# Nanobody design against Phytophthora EPIC1

EPIC1 is a cystatin-like cysteine protease inhibitor from Phytophthora. The site considered here combines a helical face, a neighbouring strand and nearby loops, and the binder is a nanobody (VHH).

Target sequence: MTFLRPILALLAATALVTTSAQVDGGYSKKEVTPEDMELLQKAQSNVSAYNSDVTSRICYLKVDSLETQVVSGENYKFHVSGCSVNSDNELGGCANQNCESSKYDIVIYSQSWTNTLEVTSITPVK

Starting nanobody: QVQLVESGGGLVQAGGSLRLSCAASGSISAYSFLGWYRQAPGKQRELVAAIIRSSDTAYADSVKGRFTLSRDNAKNTVYLQMNSLKPEDTAVYYCNVLNNGDYWGQGTQVTVSS

Predicted structure:
């Protein structure tokens, strides 16, 4: 009798579901919407939105994925492919599509009722 | 400064198709982010589709599978292909560019009759 089949099928299905739902630290994966892309551009392209501790200057080529965390407002962690830039007017989407890219995490705090967007970190990822 | 000109709107029967164009002029950063919004009478503008320079696109659930963005970098133009149009798609469609400023076109009317 075939009791081994239910274990393999159920574990494989639940493993796929649980990897998308098990984000430690309160971050959850989110499908990127047009509003998320707009949020990223508004915050990351605007040096006035940067926390003073954030010194990295990048442009992004691609949003690889997005995670969000509920706080008093919301934190958005964009996993992007992007390039270092030398000036604030090069922030946002990359003008040079052929730049030598690396992976970065961009964290943006959003508080919609105050129209607050703040870039709180930009961290290279290995 | 960026100037945006929408075209391609018009009257179409339900189930039909239209292709909108947003032609941009100005600095190279004008293509950092382009969004298509629509506004029906008495409603707030809603963002239905967005594209960045890497050709990453995103769509609102209400248009996903029916609307497709594409771009022509040589012409500084982004296209919105709208298929399987419904009466609820009736609106003025605006393109928007976010770079070092927030730039809007004048809009193009789309009317879908049943």
């Amino acid at each position: 009798m075939t009791f081994l089949r239910p274990i393999l099928a159920l574990l494989a299905a639940t493993a796929l579901v649980t990897t998308s739902a098990q984000v430690d630290g309160g971050y959850s994966k989110k499908e990127v919407t047009p509003e998320d892309m707009e949020l990223l551009q508004k915050a990351q392209s605007n040096v006035s939105a940067y926390n003073s501790d954030v010194t990295s200057r990048i442009c992004y080529l691609k949003v690889d994925s997005l995670e969000t965390q509920v706080v008093s407002g919301e934190n958005y962690k964009f996993h992007v492919s992007g390039c270092s830039v030398n000036s604030d007017n090069e922030l946002g989407g990359c003008a040079n599509q052929n730049c030598e890219s690396s992976k970065y995490d961009i964290v943006i705090y959003s508080q919609s009722w105050t129209n607050t967007l703040e870039v709180t970190s930009i961290t290279p990822v290995k | 400064q960026v100037q945006l000109v929408e075209s391609g709107g018009g009257l179409v029967q339900a189930g039909g198709s239209l292709r909108l164009s947003c032609a941009a002029s100005g600095s190279i950063s004008a293509y950092s982010f382009l969004g298509w919004y629509r506004q029906a009478p008495g409603k707030q503008r809603e963002l239905v589709a967005a594209i960045i320079r890497s050709s990453d696109t995103a769509y609102a659930d209400s248009v996903k599978g029916r609307f497709t963005l594409s771009r022509d970098n040589a012409k500084n133009t982004v296209y919105l292909q709208m298929n399987s149009l419904k009466p609820e798609d009736t609106a003025v469609y605006y393109c928007n560019v976010l770079n070092n400023g927030d730039y809007w076109g004048q809009g193009t009317q789309v009317t879908v009759s049943s």

All structures and binding effects described here are computed, not measured. Numbering runs sequentially along each chain and follows no antibody scheme. Each round modifies the baseline, meaning the best design so far.

## 1. S32R and L98I

S32R with L98I: predicted binding deteriorates sharply versus the starting design. Originally, Ser32 in CDR1 lies against target Gly93, while Leu98 in CDR3 contacts target Glu38, Gln41 and Lys42. The variant has no reliable modelled placement, so neither substitution can be singled out, and both are dropped.

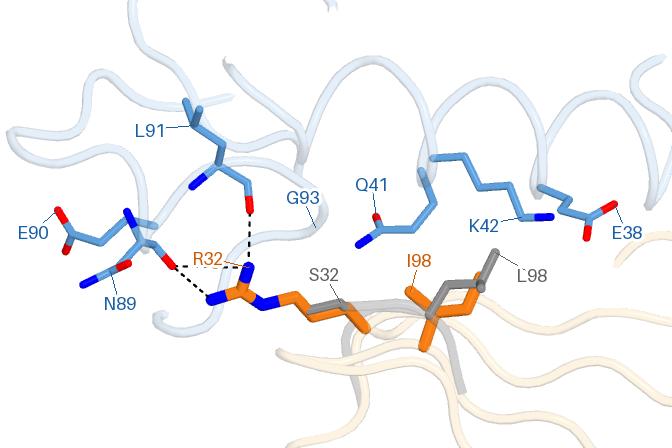
S32R and L98I near target Glu38, Gln41, Lys42 and Gly93, with old side chains gray, new ones orange and target residues blue. Throughout, dashed lines are the polar contacts of just the one model drawn; only those that persist from model to model count as bonds in the text.

## 2. D56Y and A58F

With D56Y and A58F applied, binding is expected to be much reduced. In the baseline's CDR2, Asp56 forms a salt bridge with target Lys62, and Ala58 nestles against target Thr33, Pro34 and Met37. Lost charge and added aromatic bulk could both matter, but the variant's pose is too uncertain to tell.

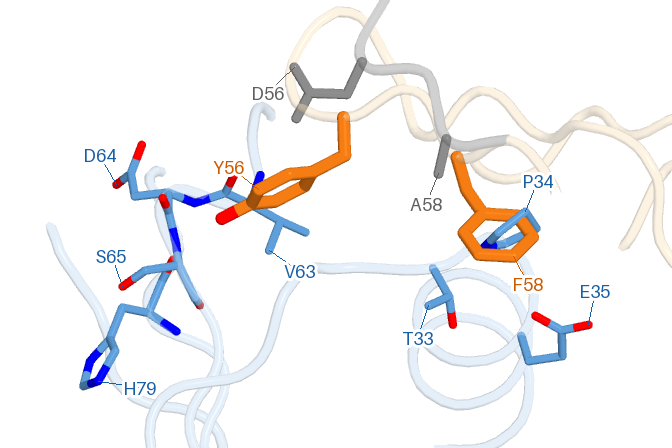
D56Y and A58F overlaid on the earlier pose, near target Thr33, Pro34 and Val63.

## 3. S54H and L98H

Swap in S54H and L98H and the nanobody ends up a far weaker predicted binder. Its Ser54 only grazes target Gln97, whereas its Leu98 lies along the target helix. Histidine may be a poor match for that aliphatic packing, though no dependable pose supports this. The starting design remains the baseline.

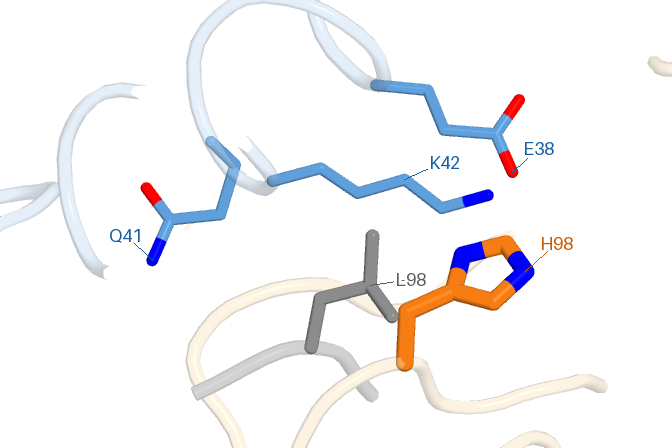
L98H beside target Glu38, Gln41 and Lys42.

## 4. R53L and N100R

The R53L, N100R variant is predicted to bind more avidly than the baseline. Binder Arg53 rests against target Gln97, and leucine extends that contact to target Leu61 and Gly93. In CDR3, Asn100 has no consistent partner, but the longer arginine reaches target Asn89 and hydrogen-bonds to it. Either could explain the gain, and both are carried forward.

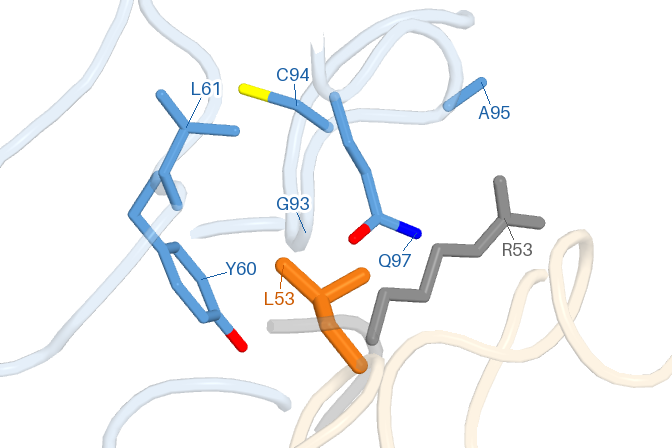
R53L among target Leu61, Gly93 and Gln97.

## 5. D56Y and L98N

D56Y with L98N: computed binding falls far below the baseline. The substitutions replace a carboxylate that hydrogen-bonds to the backbone of target Val63 and a leucine that leans on target Gln41 and Lys42. What the new side chains do is unclear because the variant cannot be placed reliably. Neither is kept.

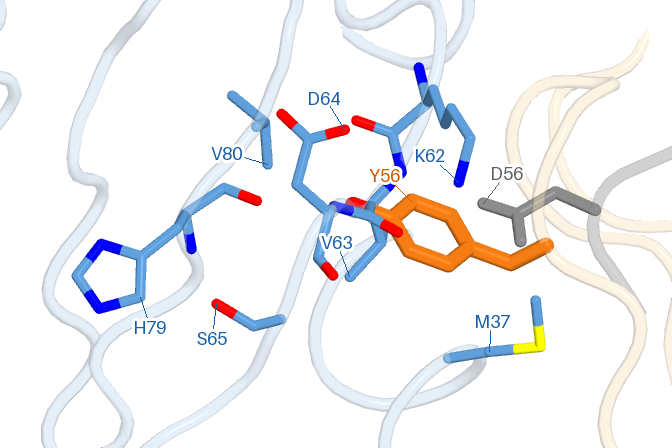
D56Y overlaid on the earlier pose, near target Lys62, Val63 and Asp64.

## 6. L53S

With L53S applied, binding is predicted to be enhanced. Serine gives up leucine's contacts with target Gly93 and Gln97, but stays against target Leu61 and hydrogen-bonds to its backbone. A small hydroxyl plausibly suits this accessible stretch of backbone better than a hydrophobic group does. Ser53 joins the baseline.

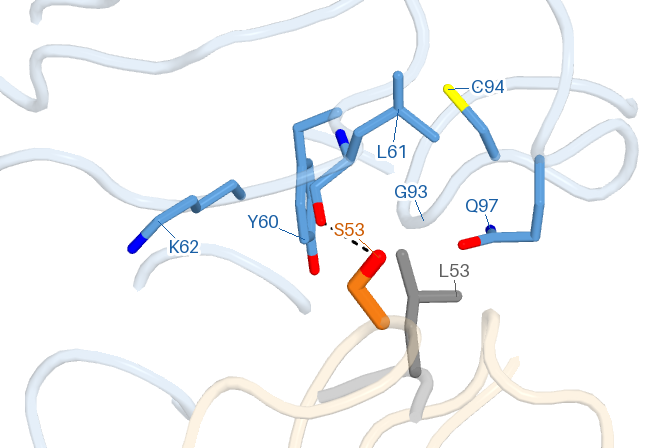
L53S beside target Leu61, Gly93 and Gln97.

## 7. A50P

Swap in A50P and the modelled binder ends up much weaker. Its Ala50 touches target Pro34, and proline adds target Met37, so the contacts alone do not explain the loss. The ring may crowd the helix or distort the binder's strand, since proline lacks a backbone NH. Alanine stays.

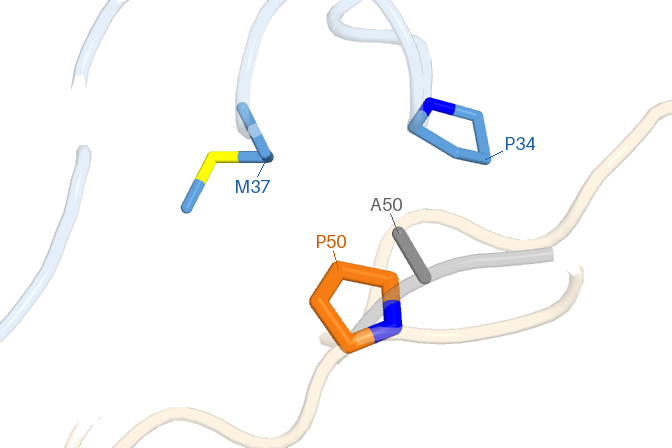
A50P facing target Pro34 and Met37.

## 8. Y59T and N99S

The Y59T, N99S variant is expected to bind about as well as the baseline. Both binder positions are marginal before and after: 59 brushes target Pro34, and 99 brushes target Gln41, with serine also skimming target Ser45. Binder Ser54 gains a hydrogen bond to target Gln97 without evident net benefit, and the baseline stands.

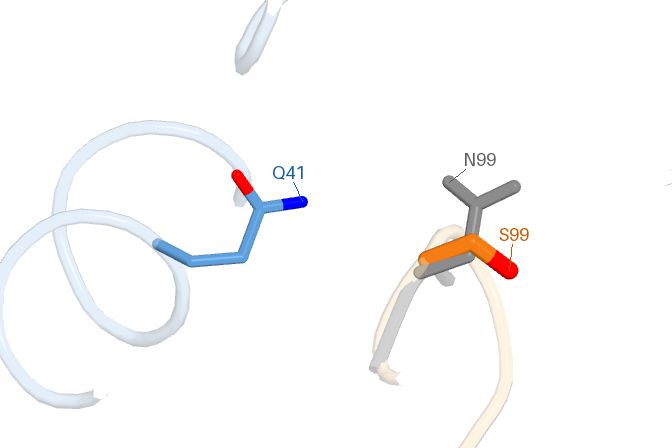
N99S beside target Gln41.

## 9. Y31I and I52L

Y31I with I52L: predicted binding improves over the baseline. Binder Tyr31 contacts target Gln97, while isoleucine finds no steady partner. Binder Leu52 covers target Met37 and Tyr60, as isoleucine does. Meanwhile, the hydrogen bond to the backbone of target Leu61 passes from binder Ser53 to Ser54. CDR2 may be settling into a better fit, but neither substitution can be credited alone. Both are carried forward.

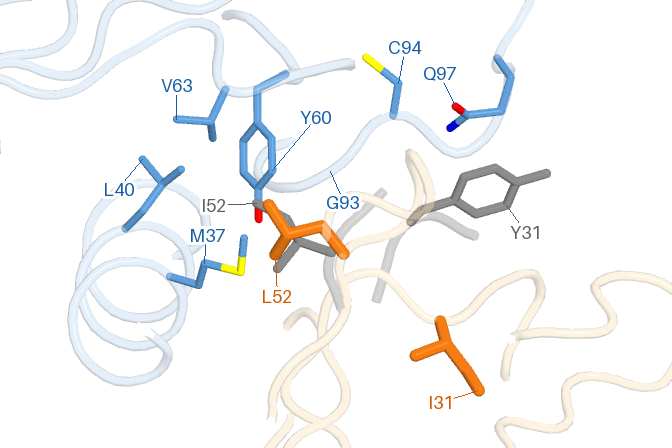
Y31I and I52L with target Met37, Tyr60 and Gln97.

## 10. A50I and L98N

With A50I and L98N applied, binding is predicted to be maintained. Binder Ile50 reaches beyond target Pro34 to Met37 and Glu38. Binder Asn98 hydrogen-bonds to target Gln41 but lacks leucine's contact with target Lys42. In CDR1, Ser32 picks up target Ala95 and Phe33 loses target Glu38. Gains and losses may cancel, and the pair is not adopted.

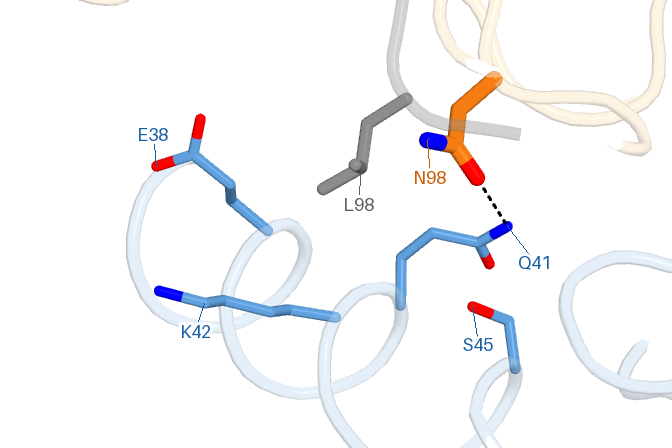
L98N near target Glu38, Gln41, Lys42 and Ser45.

## 11. D56E

Swap in D56E and the nanobody is expected to bind much like the baseline. Glutamate preserves the hydrogen bond to the backbone of target Val63, while the salt bridge to target Lys62 gives way to packing against both residues. That bridge therefore seems replaceable, although the baseline keeps Asp56.

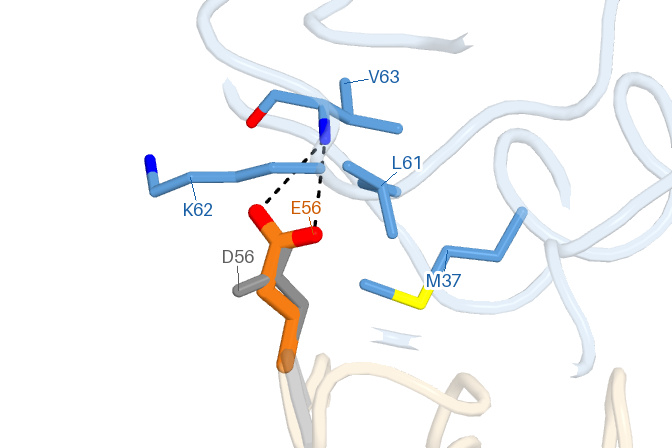
D56E beside target Lys62 and Val63.

## 12. A58V

The A58V variant is predicted to bind far less avidly than the baseline. Valine retains alanine's contacts with target Thr33, Pro34 and Met37 and adds target Val32, while binder Asp61 comes close to the like-charged target Glu31. The branched side chain may be too bulky here, shifting the binder toward that repulsion. It is discarded.

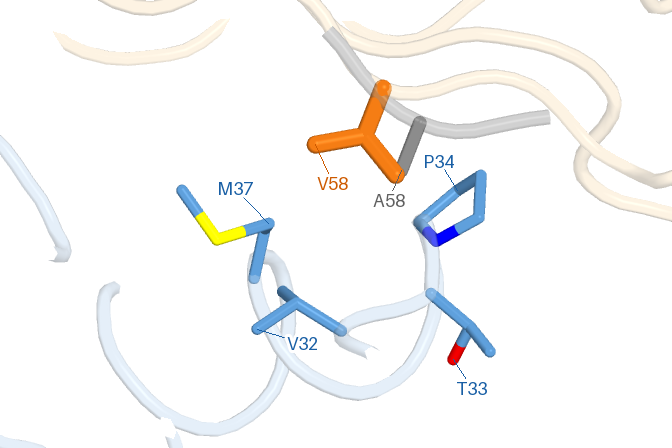
A58V against target Val32, Thr33, Pro34 and Met37.

## 13. A50I

A50I: modelled binding deteriorates greatly versus the baseline. Isoleucine touches target Met37 as well as Pro34. Despite some new packing elsewhere, binder Leu47 loses target Glu35, binder Ala58 loses target Met37, and binder Leu98 loses its backbone hydrogen bond to target Gln41. The extra bulk seems to unseat the helix contacts, a change that L98N may accommodate in round 10. Alanine is retained.

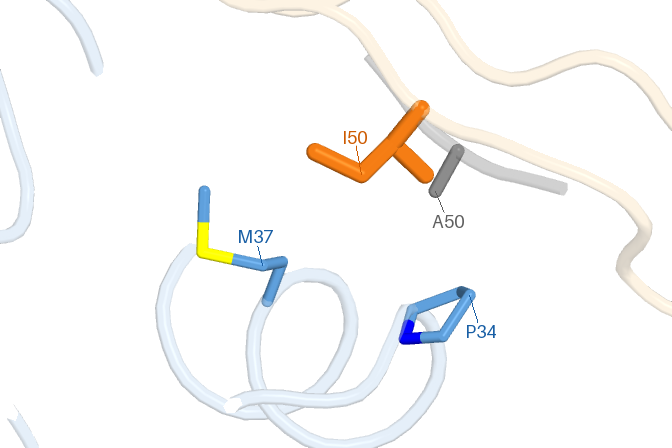
A50I facing target Pro34 and Met37.

## 14. D56E and A58V

With D56E and A58V applied, predicted binding is severely reduced. No trustworthy pose shows what becomes of the baseline's contacts with target Lys62, Val63 and the start of the helix. The single substitutions in rounds 11 and 12 point to valine as the likelier cause. The baseline is unchanged.

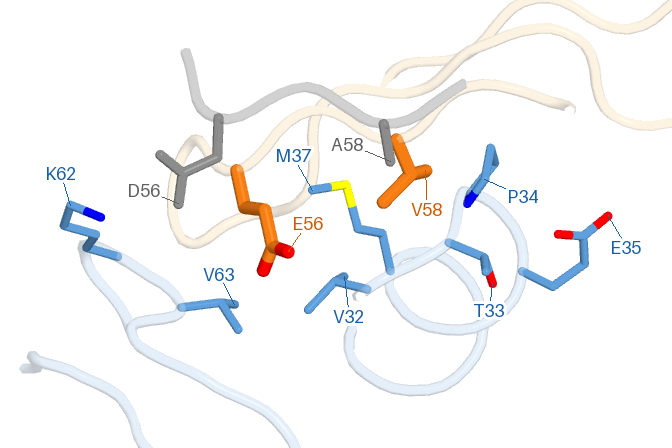
D56E and A58V overlaid on the earlier pose, near target Pro34, Met37, Lys62 and Val63.

## 15. S53R and D56E

Swap in S53R and D56E and computed binding ends up about level with the baseline. Binder Ser53 hydrogen-bonds to target Gln97, whereas arginine lies against it and bonds to the backbone of target Ala95. Binder Glu56 behaves as in round 11. Possibly offsetting arginine's reach, binder Leu52 loses target Tyr60 and binder Ser54 loses its bond to target Leu61. Neither substitution is kept.

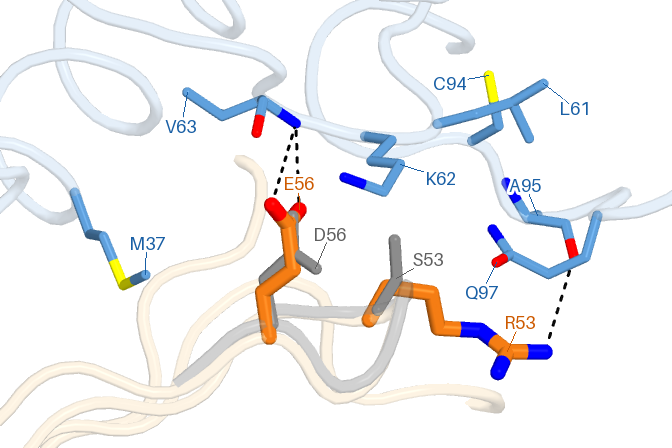
S53R and D56E with target Lys62, Val63, Ala95 and Gln97.

## 16. A58V and L98N

The A58V, L98N variant is expected to bind much less avidly than the baseline. It alters contacts at two places on the target helix, around Pro34 and Gln41, and has no well-defined pose. The loss resembles that of A58V alone, suggesting that L98N cannot compensate for it. The pair is dropped.

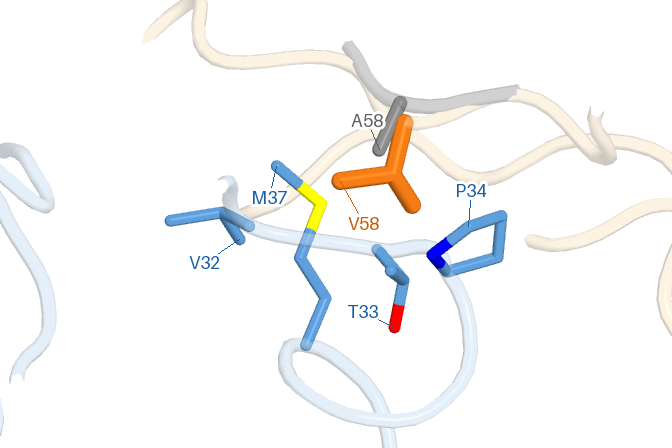
A58V overlaid on the earlier pose, near target Val32, Thr33, Pro34 and Met37.

## 17. S55G

S55G: predicted binding holds steady versus the baseline. Neither serine nor glycine consistently touches the target from this CDR2 position, which may explain the tolerance. Binder Ala30 gains contact with target Ala95, but the baseline stays.

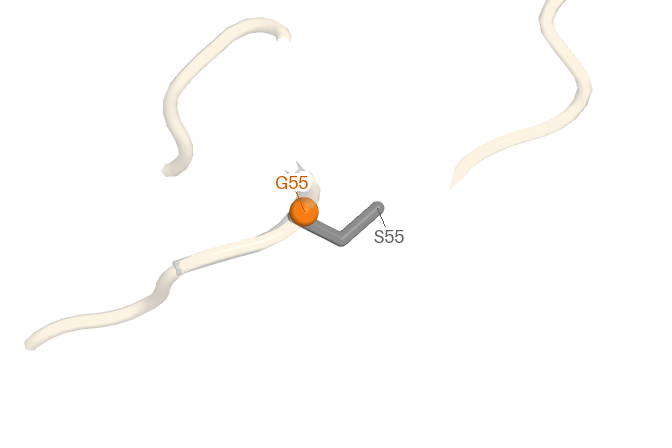
S55G, with no target residue near enough to be drawn.

## 18. A58M

With A58M applied, modelled binding is reduced. Like valine, methionine adds target Val32 to alanine's contacts. Binder Tyr37 gains packing against target Glu38, but binder Ala50, Leu52 and Ser54 lose their respective links to target Pro34, Tyr60 and Leu61. Bulk again appears disruptive, though methionine's flexibility may make it less costly than valine. Alanine remains.

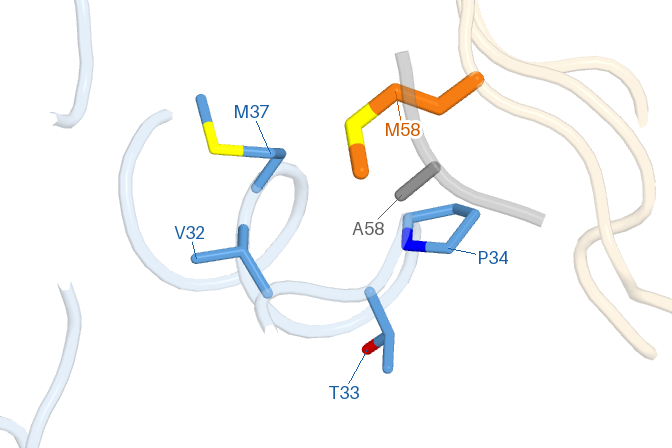
A58M against target Val32, Thr33, Pro34 and Met37.

## 19. A50I and D56E

Swap in A50I and D56E and the result is a far weaker predicted binder. Binder position 50 trades target Pro34 for Met37. Binder Glu56 merely touches target Lys62, without aspartate's salt bridge or its hydrogen bond to target Val63. Binder Leu47 and Ala58 also lose contacts, echoing round 13 and implicating isoleucine. Neither substitution is adopted.

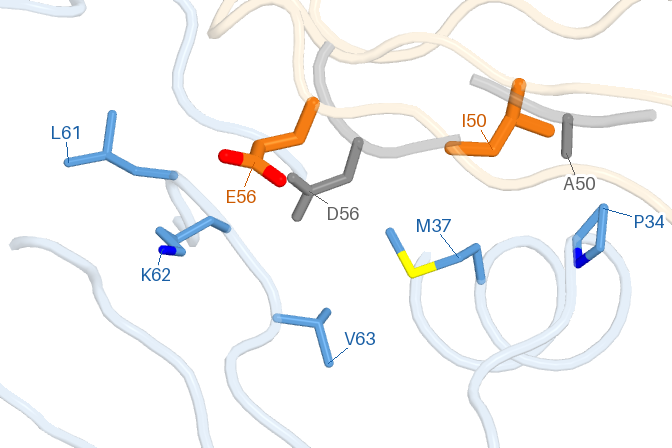
A50I and D56E with target Pro34, Met37, Lys62 and Val63.

## Final design

The best design is the baseline from round 9: QVQLVESGGGLVQAGGSLRLSCAASGSISAISFLGWYRQAPGKQRELVAAILSSSDTAYADSVKGRFTLSRDNAKNTVYLQMNSLKPEDTAVYYCNVLNRGDYWGQGTQVTVSS

It carries Y31I, I52L, R53S and N100R. It is predicted to bind far better than the starting nanobody, through a confidently modelled interface.

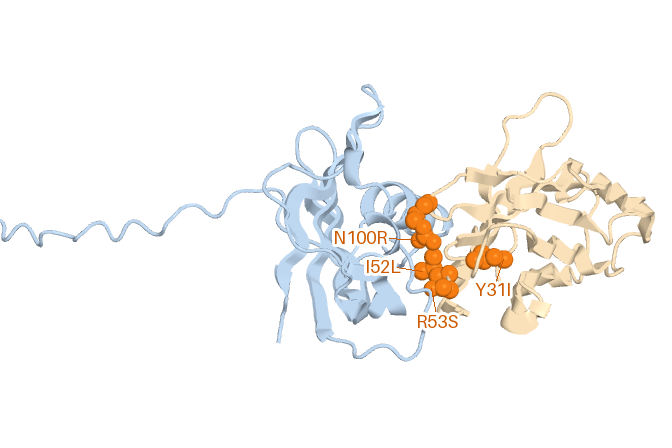
The final complex, with the target pale blue, the binder pale orange and side chains that differ from the start as orange spheres.

## What EPIC1 wants from a binder

The predictions favor a close fit along the target helix from Pro34 to Lys42. Binder Phe33, Leu47 and Leu98 supply hydrophobic packing, and binder Tyr37 hydrogen-bonds to target Glu38. Nearby, binder Lys64 pairs with target Glu31. Of these binder positions, only 98 is varied, and never alone.

Along the target strand, the favored binder has leucine at 52 over target Met37 and Tyr60, small hydrogen-bonding residues at 53 and 54, and either acidic residue at 56 to engage the backbone of target Val63. Arginine at binder position 100 reaches target Asn89, although its contribution, like that of binder Leu52, is not isolated. Binder positions 55, 59 and 99 appear tolerant of the changes tried.

Above all, the predictions favor alanine at binder positions 50 and 58, facing target Pro34 and Met37. Larger side chains there are best avoided even when they add contacts: every such variant has weaker predicted binding except A50I paired with L98N, which only breaks even.